# Mutating a minibinder against a DUF7674 protein

The target is a DUF7674 domain-containing protein from *Sphingobacterium nematocida*.

Target sequence: MGTVKMETKIKNTLMQWIPGIQPASEDESDYDLLRRLACSCMDRIHIGTDEDLQWVEDIGKVVNLLYQSGNRYTKNAIENEFLSELIREECPASLKLHMALLPRELRKEYLKVILEN

Starting binder: PAYPRGRPLTPEDKDQILADGALIALEQGETRDEVLEMLRVASGDPEYADLLVDFVVEFVARFGDPSSSPEAQREFYREQLAASREFQRRRAQ

Modelled complex:
């Protein structure tokens, strides 16, 4: 029997709930996938249509499901890659807008990461 | 990462962000106790969290949602800064 590739819980959940999401390569890490997802959220926020902002809200709900159900590895990956990327190069006014797009539970973690930065 | 590196947030920026988080939570229907818990966890400063939740709740009760106008927002941040300075003064004594 050949080598069976197992996808991580992070990749399985993201691919299940986010249409069209796939790792950029077979070797893309969970960390790199989460960072790239955050970059996509930032691109949508900068465009700023209602549809783009709704997409970001929906991504936030999926990431929140992962966060709430995840072990320490999953929580660290989300904090260090997804949430931290949403903070990069942003001013307080931008961070306020981002907080409003996130589910309540993830917003609390986002705020904590902001203040620790 | 595609984005340029941002500058470090000042202590004033962090105080403003905490207050903004509290406003958003209240606007989305969270109770005072839920907002307080969020601020305590995020700031790691229970005394400041108590001051800040009381400030935000009182401001909204007296003047309404600061988001209603640029003038209300400016007054909110001005009073938030004043409250933070008074807190620091009292703690230093």

However plausible they look, all structures and binding effects here are computed, not measured.

## The binder's helices and N-terminal loop

Q: The starting binder is our template, the best design so far. Its Ala42, in helix 2, touches target Leu111. What does Ala42→Glu do?

A: Predicted affinity is lower. Glu42 reaches target Lys112 too, but binder Met38 and Val41 lose contacts, suggesting that the larger, charged residue disturbs nearby packing.

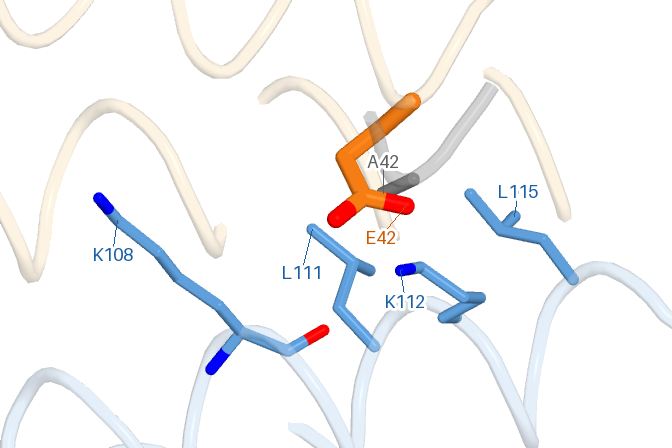
Ala42→Glu near target Leu111 and Lys112, with the old side chain gray, the new one orange and target residues blue. These views use one predicted model apiece and draw its polar contacts as dashes; a bond that most other predictions lack is treated as absent in the text.

Q: Binder Tyr3, in the N-terminal loop, rests on target Met42 and His46, while Leu18 in helix 1 meets target Leu115. How does Tyr3→Leu + Leu18→Tyr fare?

A: It comes out far behind in the prediction, with no reliable binding arrangement. Either losing the loop's ring or crowding target Leu115 could be responsible.

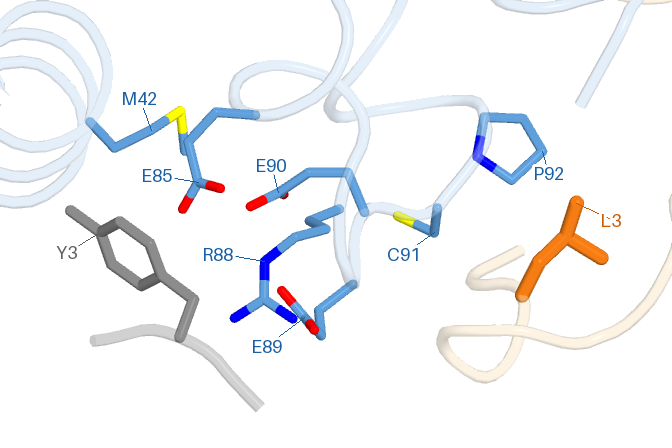
Tyr3→Leu, overlaid on the earlier pose, near target Met42, Glu90 and Pro92.

Q: The binder's loop residue Leu9 touches target Leu95, and Ile17 in helix 1 touches target Pro92 and Ile114. What about Leu9→Tyr + Ile17→Glu?

A: Predicted affinity is much lower, and the binder's placement is uncertain. Burying a charge among nonpolar residues is a likely cost, though Tyr9 may contribute.

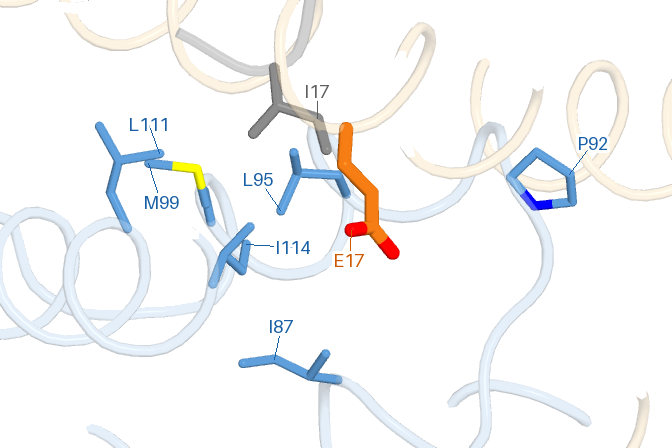
Ile17→Glu among target Pro92, Leu95 and Ile114.

Q: Binder Ile24 in helix 1 contacts target Lys96, Met99, Ala100 and Arg107. Glu30, between the helices, forms salt bridges with target Arg104 and Arg107. What follows from Ile24→Tyr + Glu30→Tyr?

A: The pair is computed to be unfavorable. Tyr24 hydrogen-bonds to the target's Ala100 backbone and Tyr30 to its Arg107, but these bonds may not repay the lost salt bridges.

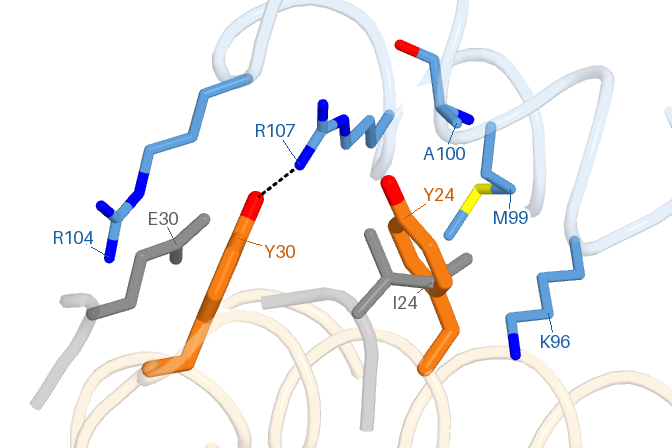
Ile24→Tyr + Glu30→Tyr beside target Ala100, Arg104 and Arg107.

Q: Binder Met38 in helix 2 lies against target Lys108 and Leu111. How does Met38→Phe compare?

A: It falls behind in the prediction. The ring keeps both partners and adds target Arg107, so the contacts do not explain the loss.

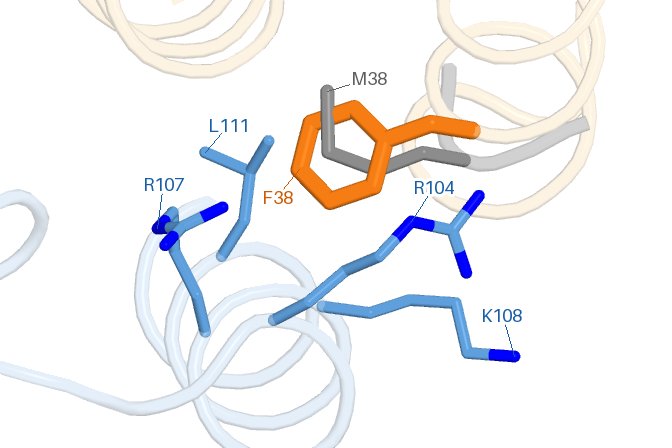
Met38→Phe beside target Arg107, Lys108 and Leu111.

Q: Arg5 in the binder's loop only grazes target Arg88. What happens with Arg5→Glu?

A: Predicted affinity drops. Glu5 finds no lasting partner, and the contacts offer no clear cause.

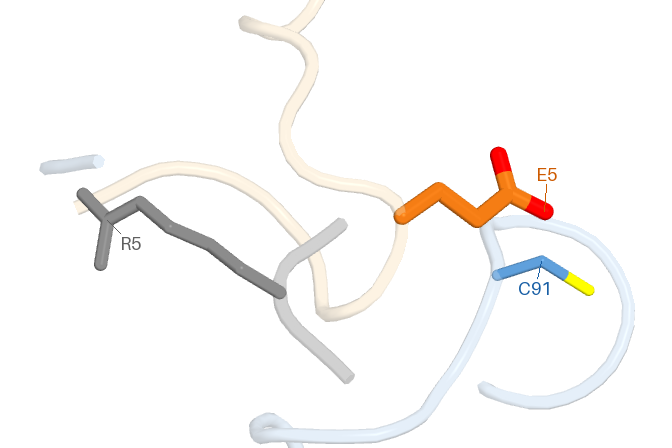
Arg5→Glu near target Cys91, with the old binder overlaid on the new pose.

Q: Binder Tyr3 touches target Met42 and His46, and Glu34 in helix 2 forms a salt bridge with target Arg104. Where does Tyr3→Leu + Glu34→Lys land?

A: Far behind in the prediction, without a dependable pose. Lys34 probably repels the target arginine, but both variants containing Leu3 do badly, so the blame cannot be assigned.

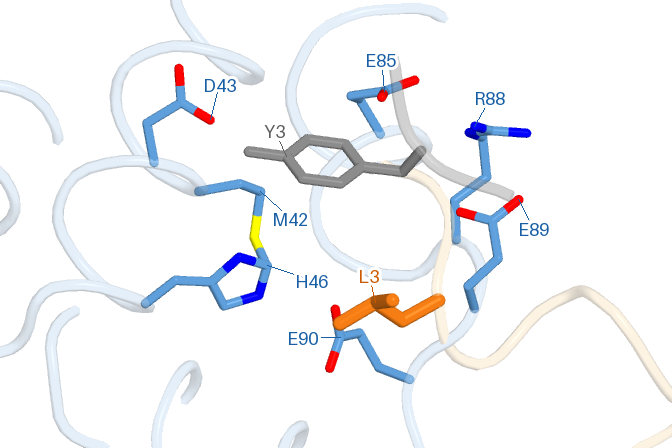
Tyr3→Leu, overlaid on the earlier pose, near target Met42 and His46.

Q: Binder Lys14 in helix 1 leans on target Leu115 and hydrogen-bonds to its backbone. What is the effect of Lys14→Leu?

A: It is computed to be strongly unfavorable. Leucine keeps the packing but cannot make that bond. A long, positive side chain may suit this spot near the target's C-terminus.

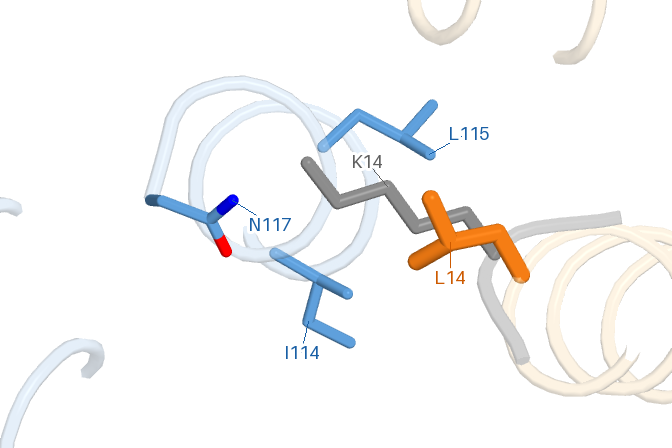
Lys14→Leu beside target Ile114, Leu115 and Asn117.

Q: In the binder's loop, Ala2 has no stable partner, while Tyr3 sits on target Met42 and His46. What does Ala2→Arg + Tyr3→Trp do?

A: Predicted affinity is higher, and this variant becomes the template. Trp3 occupies a different patch, target Glu90, Cys91 and Pro92, while Arg2 just brushes that cysteine. A broad ring against proline is a plausible gain, although neither mutation is tested alone.

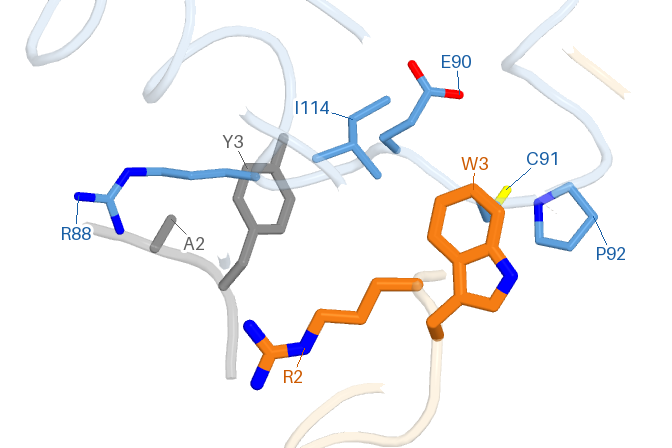
Ala2→Arg + Tyr3→Trp near target Glu90, Cys91 and Pro92, with the old binder overlaid on the new pose.

## Around the target's C-terminal helix

Q: In this template, binder Lys14 touches target Leu115 without the hydrogen bond, and Glu27 in helix 1 pairs with target Lys96. What about Lys14→Arg + Glu27→Asp?

A: Predicted affinity is about the same, so the template stays. Arg14 bonds to the target's Leu115 backbone, and Asp27 retains the salt bridge. Preserving both charges probably makes the swaps tolerable.

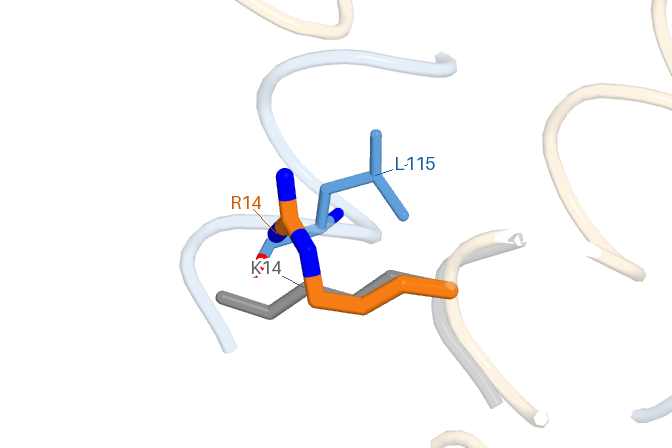
Lys14→Arg beside target Leu115.

Q: Leu9 in the binder's loop now rests on target Leu115. How does Leu9→Met fare?

A: It comes out behind in the prediction. Methionine touches the same residue, leaving the difference unexplained.

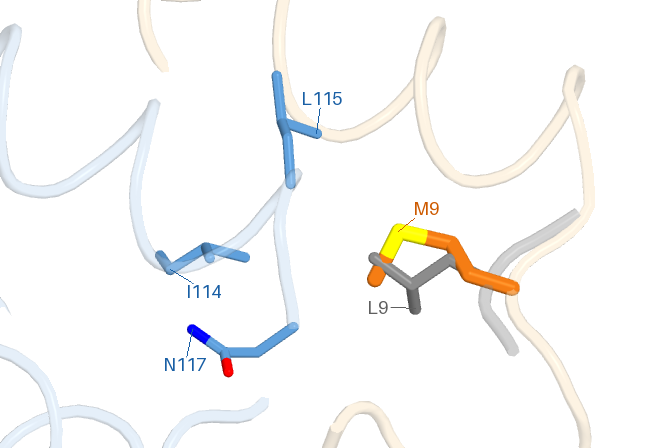
Leu9→Met near target Ile114, Leu115 and Asn117.

Q: In binder helix 1, Lys14 meets target Leu115, and Gly21 lightly skims target Leu95, Met99 and Leu111. What follows from Lys14→Met + Gly21→Trp?

A: Predicted affinity is far lower, and no trustworthy complex emerges. Tryptophan may not fit where glycine lets the helix approach closely. However, position 14 also loses its charge, as in the costly leucine variant.

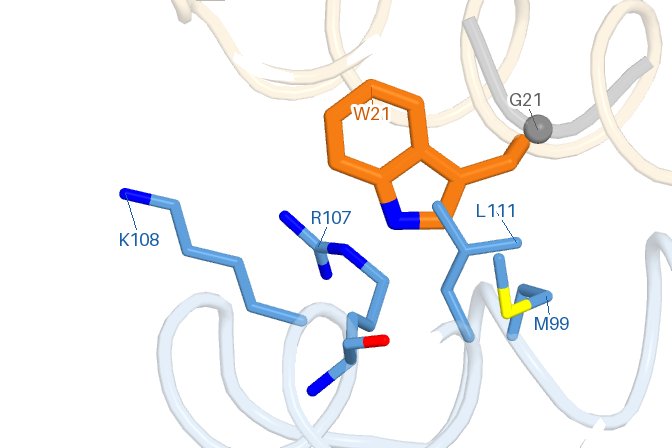
Gly21→Trp near target Met99, Arg107 and Leu111.

Q: Binder Ala42 now touches target Leu111 and Lys112. What happens with Ala42→Trp?

A: The mutation is computed to be very unfavorable. Trp42 contacts target Lys108, Leu111 and Leu115 and bonds to that lysine's backbone, but contacts shift or vanish at binder Gln28, Glu30 and Glu34. As with glutamate here, extra bulk seems to unsettle the interface.

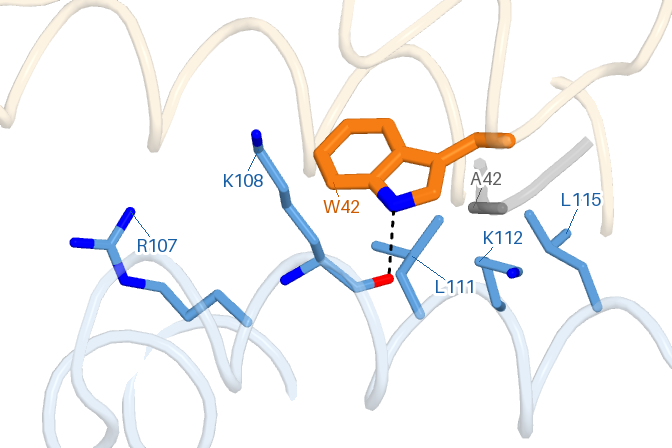
Ala42→Trp beside target Lys108, Leu111 and Leu115.

## Around target Arg107 and Lys108

Q: Binder Glu30 touches target Arg104 and forms a salt bridge with target Arg107, while Val41 in helix 2 meets target Lys108. How does Glu30→Gln + Val41→Ile compare?

A: It comes out roughly level in the prediction and is not kept. Ile41 holds the same contact, and Gln30 hydrogen-bonds to target Arg107, as does binder Gln28. These bonds may offset the missing charge.

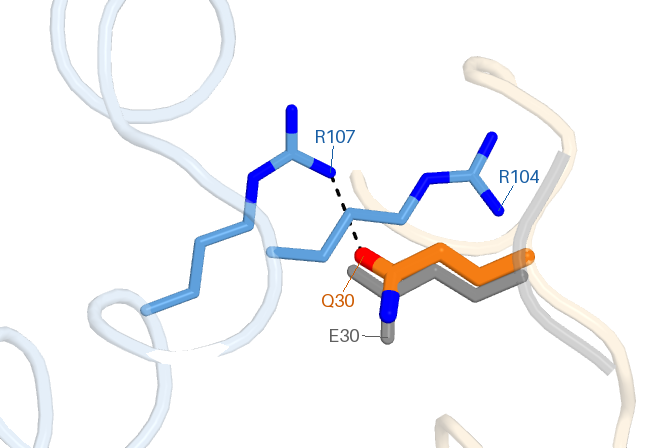
Glu30→Gln beside target Arg104 and Arg107.

Q: Binder Gln28 in helix 1 lies against target Ala100 and Arg107. What does Gln28→Leu do?

A: It comes out ahead in the prediction and joins the template. Leu28 keeps both partners and adds target Met99, probably extending the nonpolar contact surface. Elsewhere, binder Arg5 settles against target Arg88.

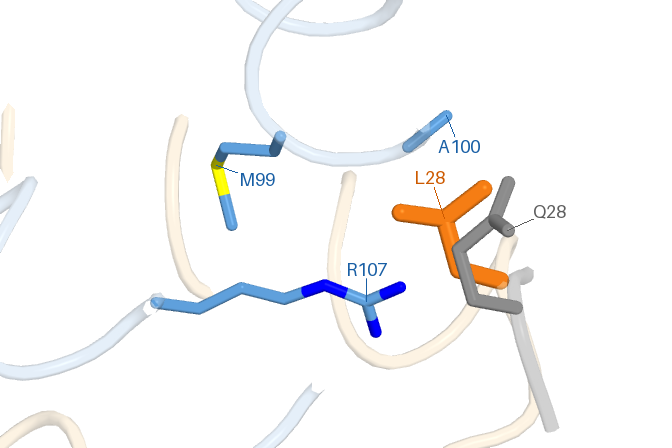
Gln28→Leu beside target Met99, Ala100 and Arg107.

Q: Binder Trp3 now covers target Glu90, Cys91, Pro92 and Leu95, and Leu28 meets target Met99, Ala100 and Arg107. What about Trp3→Tyr + Leu28→Glu?

A: Predicted affinity is lower. Tyr3 keeps the same partners, whereas Glu28 loses target Met99. That fits a nonpolar preference at position 28, though the smaller ring may matter too.

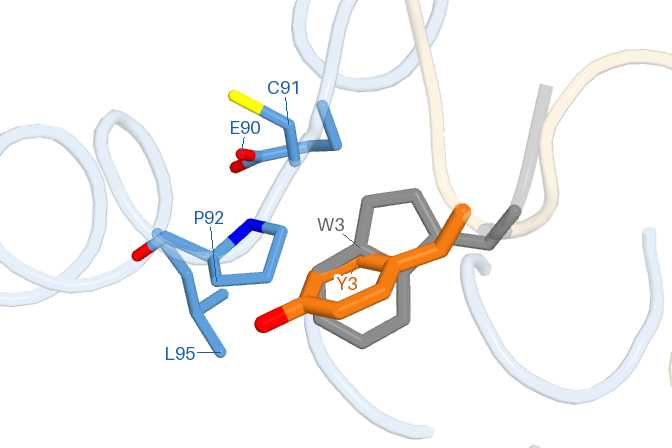
Trp3→Tyr against target Glu90, Cys91, Pro92 and Leu95.

Q: Binder Met38 now touches target Arg107, Lys108 and Leu111. Where does Met38→Leu land?

A: It is computed to be about neutral, and the template keeps methionine. Leucine reaches the same residues, suggesting that either aliphatic chain fits better than phenylalanine's rigid ring.

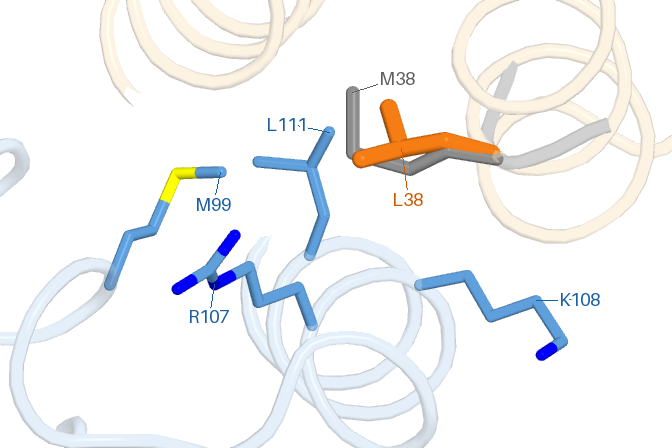
Met38→Leu beside target Arg107, Lys108 and Leu111.

Q: With binder Met38 on that same patch and Val41 on target Lys108, how does Met38→Leu + Val41→Ala fare?

A: The pair comes out behind in the prediction. Ala41 still touches target Lys108, but Leu38 loses target Arg107 and binder Ala42 loses target Lys112. Since Met38→Leu alone is neutral, shrinking Val41 is the likely cost, at least in this combination.

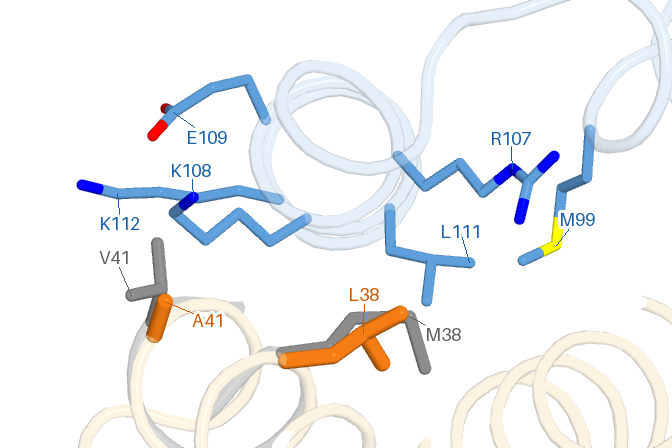
Met38→Leu + Val41→Ala near target Arg107, Lys108 and Lys112.

## The whole interface

The best design carries Ala2→Arg + Tyr3→Trp + Gln28→Leu. Its interface is confidently modelled, and its predicted affinity is much higher than the starting binder's.

Final binder: PRWPRGRPLTPEDKDQILADGALIALELGETRDEVLEMLRVASGDPEYADLLVDFVVEFVARFGDPSSSPEAQREFYREQLAASREFQRRRAQ

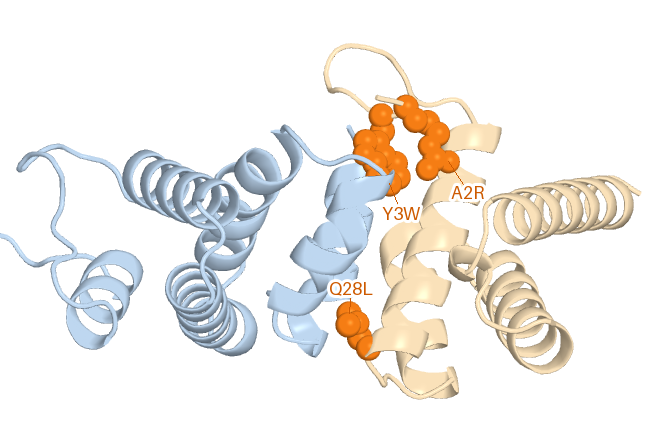
The final complex, with the target pale blue, the binder pale orange and side chains that differ from the start as orange spheres.

The predictions favor nonpolar packing supported by complementary charges. That means an aromatic ring at binder position 3, preferably tryptophan alongside Arg2, over target Pro92, and leucine at 28 against target Met99. Binder Leu9, Ile17 and Leu18 gather around target Leu115, while Ile24 covers target Leu95 and Met99. Helix 2 does best with methionine or leucine at 38, valine or isoleucine at 41, and alanine at 42.

They also favor lysine or arginine at binder position 14, and acidic residues at 27, 30 and 34 facing target Lys96, Arg107 and Arg104, although glutamine appears tolerable at 30.

They disfavor bulk at binder position 42, phenylalanine at 38, leucine at 14, methionine at 9 and glutamate at 5. Paired mutations also argue, less firmly, against leucine at 3, bulk at 21, an acid at 17 or 28, and a positive charge at 34.